The starting design is a nanobody aimed at a LysM domain-containing protein from Actinomycetota. Its three CDR loops gather around a short target helix and the neighbouring loops and strand, with some help from the framework. The structures described here are predictions, and the outcomes are computed from them rather than measured. Residues are numbered sequentially along each chain.

Target: MQQADATPTPEGQLTESVSVVVQPGDTLWGIASALAPESDPRALVDQLSDLAGGSQIQPGQQLVVPVHWLD

Starting nanobody: QVQLVESGGGLVQAGGSLRLSCGASGTTLSSYNVGWYRQASGKQRELVASISGGGYTDYADSVKGRFTISRDNAKNTVYLQMNSLKPEDTAVYYCKAMRRGSGILIDYWGQGTQVTVSS

Here is the predicted structure of the unmutated complex.
Amino acid sequence: MQQADATPTPEGQLTESVSVVVQPGDTLWGIASALAPESDPRALVDQLSDLAGGSQIQPGQQLVVPVHWLD
Amino acid sequence: QVQLVESGGGLVQAGGSLRLSCGASGTTLSSYNVGWYRQASGKQRELVASISGGGYTDYADSVKGRFTISRDNAKNTVYLQMNSLKPEDTAVYYCKAMRRGSGILIDYWGQGTQVTVSS
């Protein structure tokens, strides 16, 4: 039975997400594989592409990735 | 203090082979995504190959079938075996290690090793 009240940490959003700042040469595959190293990255790549507005990512772009995608 | 150190670069004739090594101190690479990148003079840095902590690999189309990335966790080292080298593979090769930190993605870069392929 899942409790309905998801209690946030003191900062609310920080422990529920991972902030990624895209670096030169980064790919969504590389980012996905670093965020979830034990999983096949392909599914997370699709989610990251949707989050980023497409597979084109630019250095300096920030992605805020929900932690529940990674577990 | 985390350091990544590349080695194994040098001058090689076209058709030859080299093995690059990326060794780490101050951390254990076993859960990191580790990638090899290269930057030729006047060009943008590009991903060549990467390996996840779980062993999944990815390669640039230009090197598929010629280069192999591998991990030796006992030596805390990631390798790039480069076969059938071509002059267009000439570049500075860097390793990069990335892992999930607390609320942020953390990365480290090596200083690079020069690979020069003569015709």
């Amino acid at each position: 039975m899942q409790q309905a009240d998801a209690t946030p940490t003191p900062e609310g959003q920080l422990t529920e997400s991972v902030s990624v700042v895209v670096q030169p040469g980064d790919t969504l595959w590389g980012i996905a594989s670093a965020l979830a190293p034990e999983s096949d990255p392909r599914a997370l790549v699709d989610q990251l592409s949707d989050l980023a507005g497409g597979s084109q990512i630019q250095p300096g772009q920030q992605l805020v990735v929900p932690v529940h995608w990674l577990d | 203090q985390v350091q990544l150190v590349e080695s194994g670069g040098g001058l090689v004739q076209a058709g030859g082979s080299l093995r690059l090594s990326c060794g780490a101190s101050g951390t254990t690479l076993s859960s990191y995504n580790v990638g090899w990148y290269r930057q030729a003079s006047g060009k943008q840095r590009e991903l060549v190959a990467s390996i996840s902590g779980g062993g999944y690999t990815d390669y640039a189309d230009s090197v598929k079938g010629r280069f192999t990335i591998s991990r030796d966790n006992a030596k805390n080292t990631v390798y790039l075996q480069m076969n059938s080298l071509k002059p267009e593979d000439t570049a500075v090769y860097y390793c990069k290690a990335m892992r999930r930190g607390s609320g942020i993605l953390i990365d480290y870069w090596g200083q690079g090793t020069q690979v020069t392929v003569s015709s």

CDR1's N33 sits against the target helix, while CDR2's Y56 and D58 meet target W29. In CDR3, K96 forms a salt bridge with target D26, M98 lies on the helix, and L105 touches target V20, I31, A34 and L35. Each mutant is compared with the parent sequence, the best design so far.

## S50→V

CDR2's S50 only grazes target W29. What does S50→V do?

Result: The replacement is predicted to be strongly deleterious, with no reliable docking. A branched side chain may not fit here.

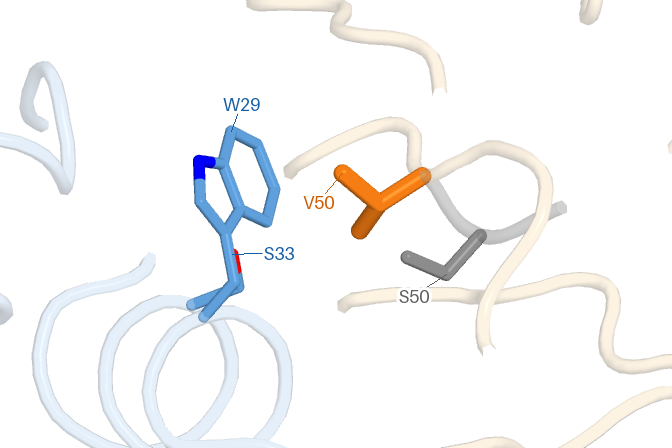
S50→V near target W29 and S33, with the old side chain gray, the new one orange and the target blue. In every panel, a dashed line is a polar contact in that particular model; the text goes by what most predictions agree on, which may be fewer bonds.

## G54→S, R100→K, D107→K

Binder G54 makes a backbone hydrogen bond with target P37, R100 touches target V18, L35 and L70, and D107 brushes target Q23. How do G54→S, R100→K and D107→K fare together?

Result: They are predicted to impair binding severely. The model cannot place the mutant with confidence, and no single replacement can be blamed.

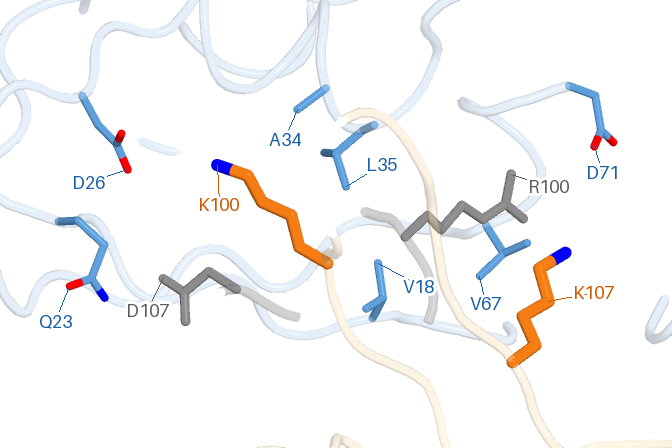
R100→K and D107→K, with target V18, Q23, D26 and L35.

## N33→V

Binder N33 contacts target G30, S33 and A34, hydrogen-bonding to the serine. What happens with N33→V?

Result: This is predicted to be beneficial, and it enters the parent sequence. Valine rests on target S33 and A34, and binder S50 settles against target W29. Binder M98 loses target G30, and L105 loses a backbone bond to target S19. This stretch of helix seems to suit nonpolar packing better than the hydrogen bond.

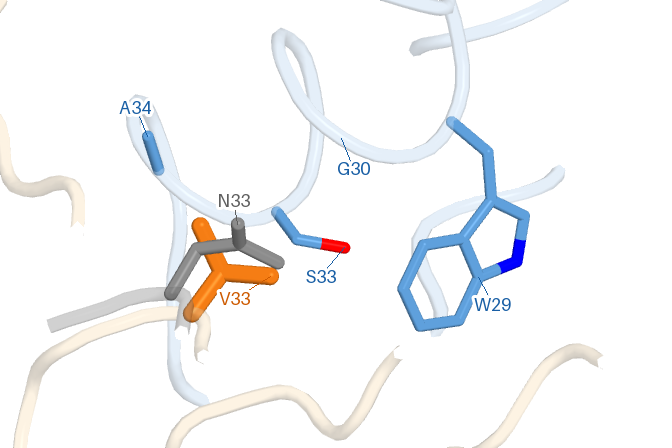
N33→V beside target W29, G30, S33 and A34.

## G103→Y

CDR3's G103 hydrogen-bonds to target S19, backbone to backbone. What follows from G103→Y?

Result: Predicted binding is greatly impaired. The bond survives, so the contacts don't explain the loss. The loop may need glycine's conformational freedom.

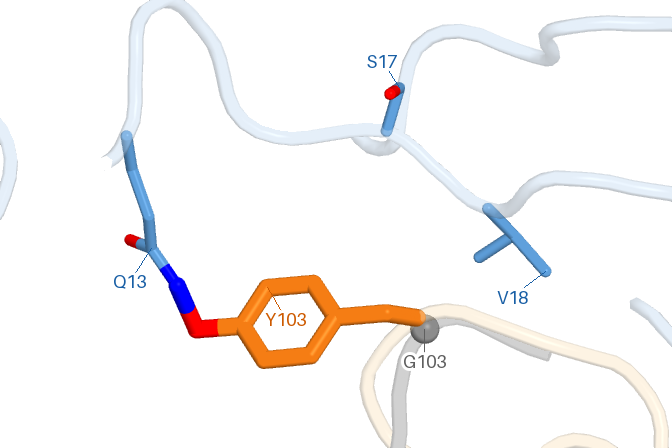
G103→Y near target Q13, S17 and V18.

## S50→T

Binder S50 now lies against target W29. How does S50→T compare?

Result: It is predicted to be highly deleterious. Threonine hardly reaches target W29, although binder M98 regains target G30. Like valine, threonine branches close to the backbone, suggesting a tight space.

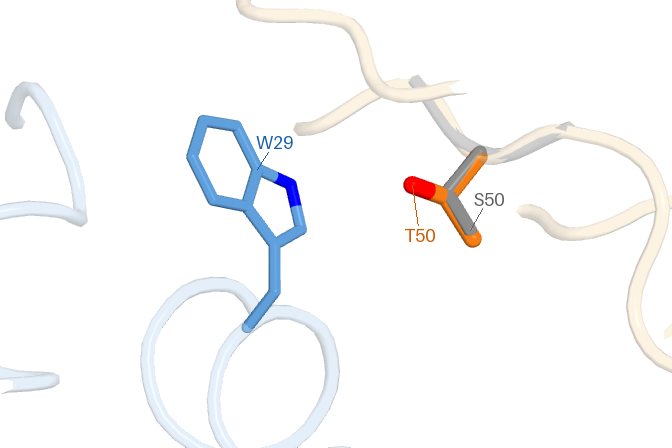
S50→T beside target W29.

## D58→G

CDR2's D58 also leans on target W29. What does D58→G do?

Result: The prediction is a large loss of binding, with no dependable pose. Removing the side chain probably leaves the tryptophan less well supported.

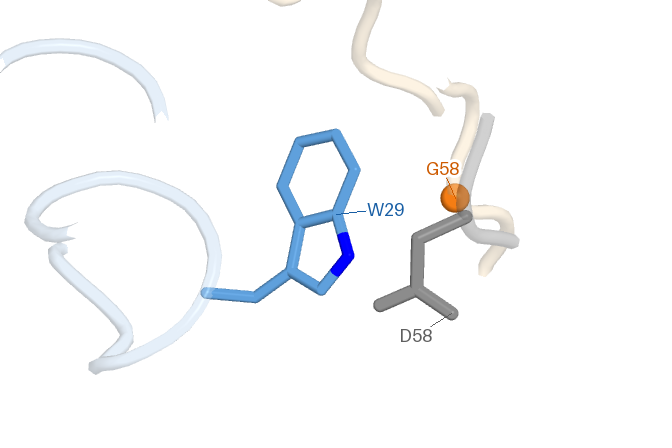
D58→G beside target W29.

## S50→R, Y56→R, G103→L

Binder S50 touches target W29, Y56 spans target W29, S39, D40 and P41, and G103 bonds to target S19. What comes of combining S50→R, Y56→R and G103→L?

Result: The trio is predicted to be very deleterious, and its placement is uncertain. Two long, charged side chains may disturb the packing around target W29, but the effects cannot be separated.

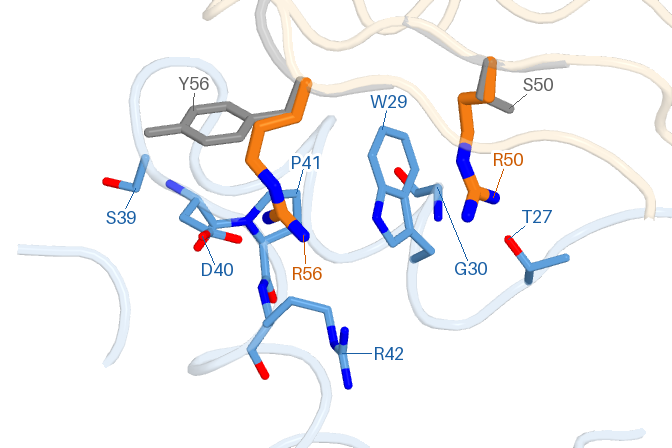
Y56→R and S50→R laid onto the parent's pose, near target W29, S39, D40 and P41.

## R100→I

Binder R100 contacts target V18, L35 and L70, and its backbone bonds to target A34. How does R100→I fare?

Result: It is predicted to impair binding. Isoleucine touches only target A34 and L35, and the backbone bond goes. Binder G103 also loses its bond to target S19, and L105 loses target L35. Arginine's long, flexible chain probably spans this hydrophobic patch better.

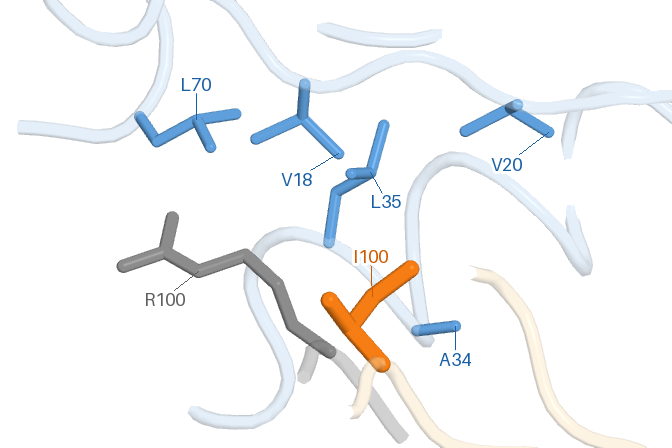
R100→I with target V18, A34, L35 and L70.

## G53→N, G103→N, L105→S

Binder G53 skims target P37 and E38, G103 bonds to target S19, and L105 nestles among target V20, I31, A34 and L35. What do G53→N, G103→N and L105→S do?

Result: Together they are predicted to impair binding sharply, leaving no trustworthy pose. Serine is an unlikely match for leucine's hydrophobic site, though either glycine replacement could contribute.

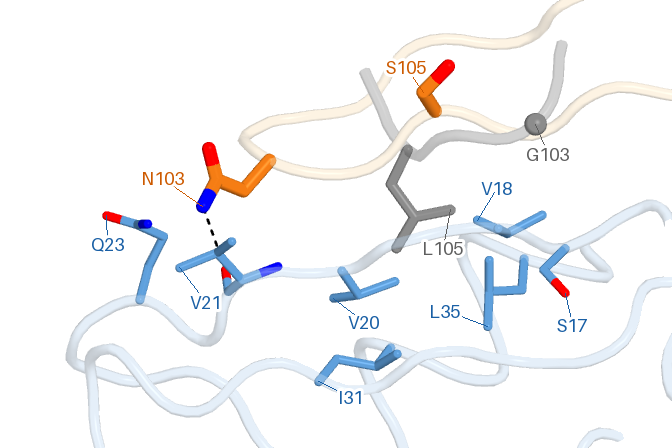
L105→S and G103→N, with target V18, V20, I31 and L35.

## S31→H, S52→G, Y56→W

Binder S31 brushes target P37, S52 lightly touches target W29, S33 and P37, and Y56 covers target W29, S39, D40 and P41. What about S31→H, S52→G and Y56→W?

Result: This mutant is predicted to be strongly deleterious. Histidine grazes target P37 and E38, glycine makes no consistent contact, and tryptophan keeps tyrosine's partners. These modest shifts don't identify a cause.

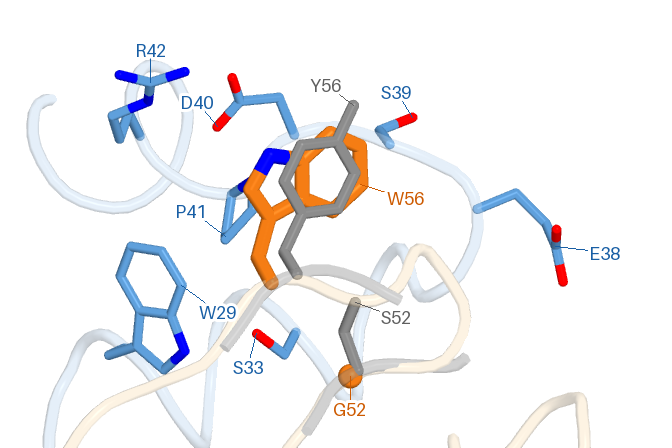
Y56→W and S52→G, with target W29, S33, S39, D40 and P41.

## G103→L

Binder G103 meets target S19 through its backbone. What does G103→L do alone?

Result: It is predicted to be deleterious, though less so than tyrosine. Again the bond persists, which points toward loop shape or crowding.

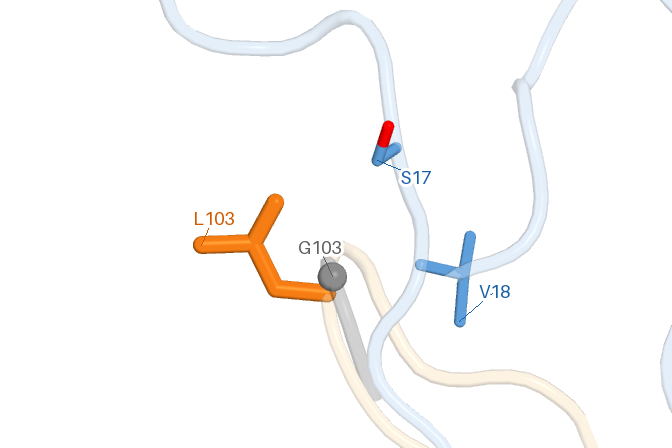
G103→L near target S17 and V18.

## D58→T

Binder D58 borders target W29. How does D58→T perform?

Result: Binding is predicted to suffer badly, and no convincing pose emerges. Since glycine also fares poorly, aspartate's particular shape or charge may matter.

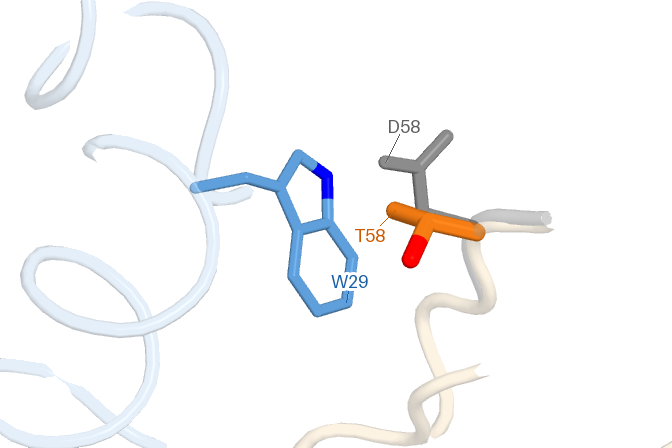
D58→T laid onto the parent's pose, beside target W29.

## G53→S

CDR2's G53 makes glancing contact with target P37 and E38. What changes with G53→S?

Result: The replacement is predicted to impair binding substantially. Serine gains a hydrogen bond to the backbone of target P37, and binder M98 regains target G30, so the contacts don't account for it. This turn may favor glycine's backbone geometry.

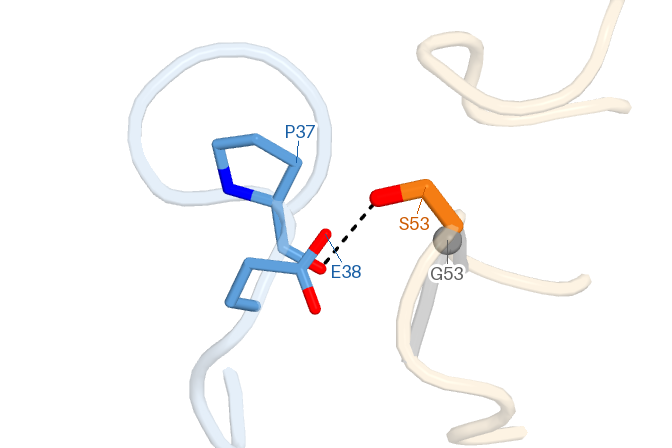
G53→S near target P37 and E38.

## V33→Y

Binder V33 rests on target S33 and A34. What does V33→Y do?

Result: It is predicted to improve binding and is carried forward. Tyrosine keeps both contacts and adds target W29 and G30. Its flat ring probably benefits from the opening that the target's glycine leaves on the helix.

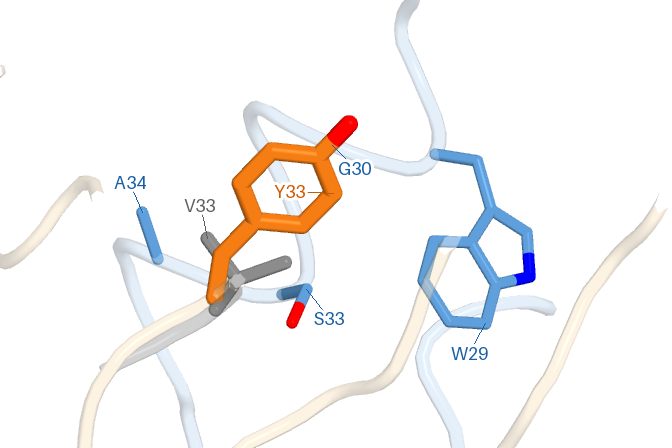
V33→Y beside target W29, G30, S33 and A34.

## M98→Y

In the current parent sequence, M98 lies over target G30 and A34. How does M98→Y fare?

Result: The predicted effect is strongly deleterious. Tyrosine keeps target A34 and hydrogen-bonds to target D26, but leaves G30. Binder S50 loses target W29, R100 its bond to target A34, and L105 its contact with target I31. A rigid ring seems to displace neighbours that flexible methionine accommodates.

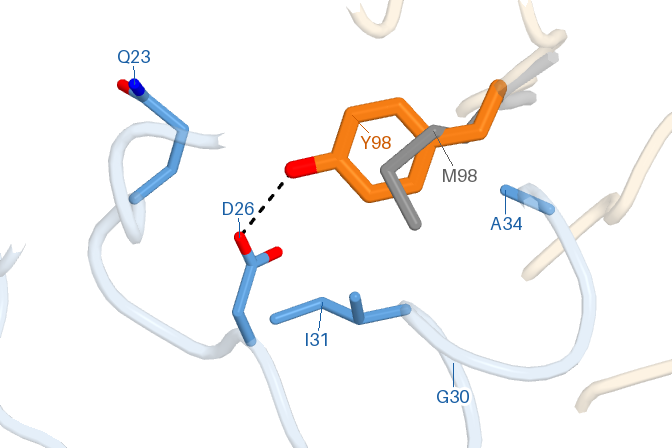
M98→Y with target D26, G30, I31 and A34.

## Y33→V, I104→G, D107→S

Binder Y33 covers target W29, G30, S33 and A34, I104 grazes target V18 and S19, and D107 brushes target Q23. What happens with Y33→V, I104→G and D107→S?

Result: The combination is predicted to be beneficial and is kept. Valine touches target G30, S33 and A34, glycine skims target S19, and serine has no lasting contact. Binder R100 and G103 lose their backbone bonds, so the contacts don't explain the gain. Because tyrosine previously outdid valine, the benefit probably comes from the CDR3 replacements, though neither is tested alone.

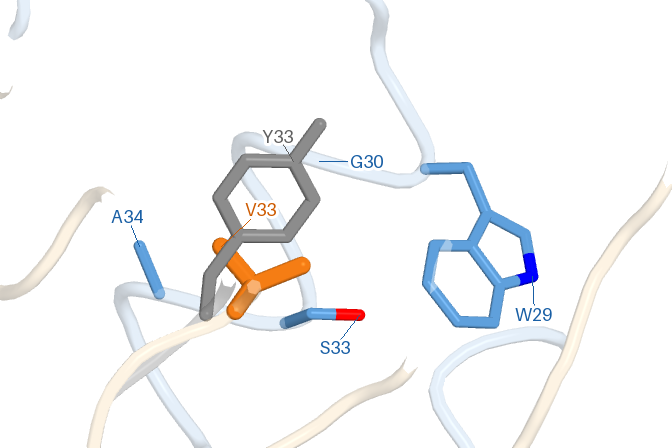
Y33→V beside target W29, G30, S33 and A34.

## What the target wants

This last mutant is the best overall. It carries N33→V, I104→G and D107→S relative to the start, has a confidently modelled interface, and is predicted to bind far better.

Final nanobody: QVQLVESGGGLVQAGGSLRLSCGASGTTLSSYVVGWYRQASGKQRELVASISGGGYTDYADSVKGRFTISRDNAKNTVYLQMNSLKPEDTAVYYCKAMRRGSGGLISYWGQGTQVTVSS

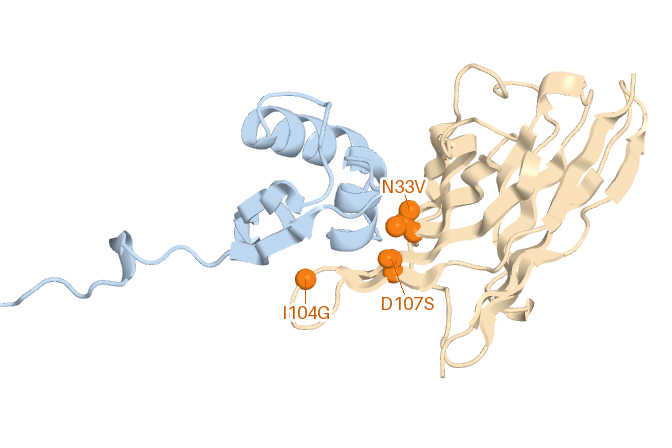
The final complex, with the target pale blue, the binder pale orange and the side chains that differ from the start as orange spheres.

The predictions favor valine or tyrosine at binder position 33 against the target helix, with flexible M98 alongside. Around target W29, they favor small, unbranched S50 and the aspartate at 58. Long R100 is preferred to isoleucine near target L35.

The modelled interface also retains binder Y56 on target W29, L105 in its hydrophobic site, K96 paired with target D26, G54 bonded to target P37, and framework Y37 against target G25. None of these is tested alone.

The predictions favor keeping glycine at binder positions 53 and 103, and support G104 and S107 as a pair. They argue against branching at 50, tyrosine at 98, and assuming that an extra hydrogen bond makes a better design.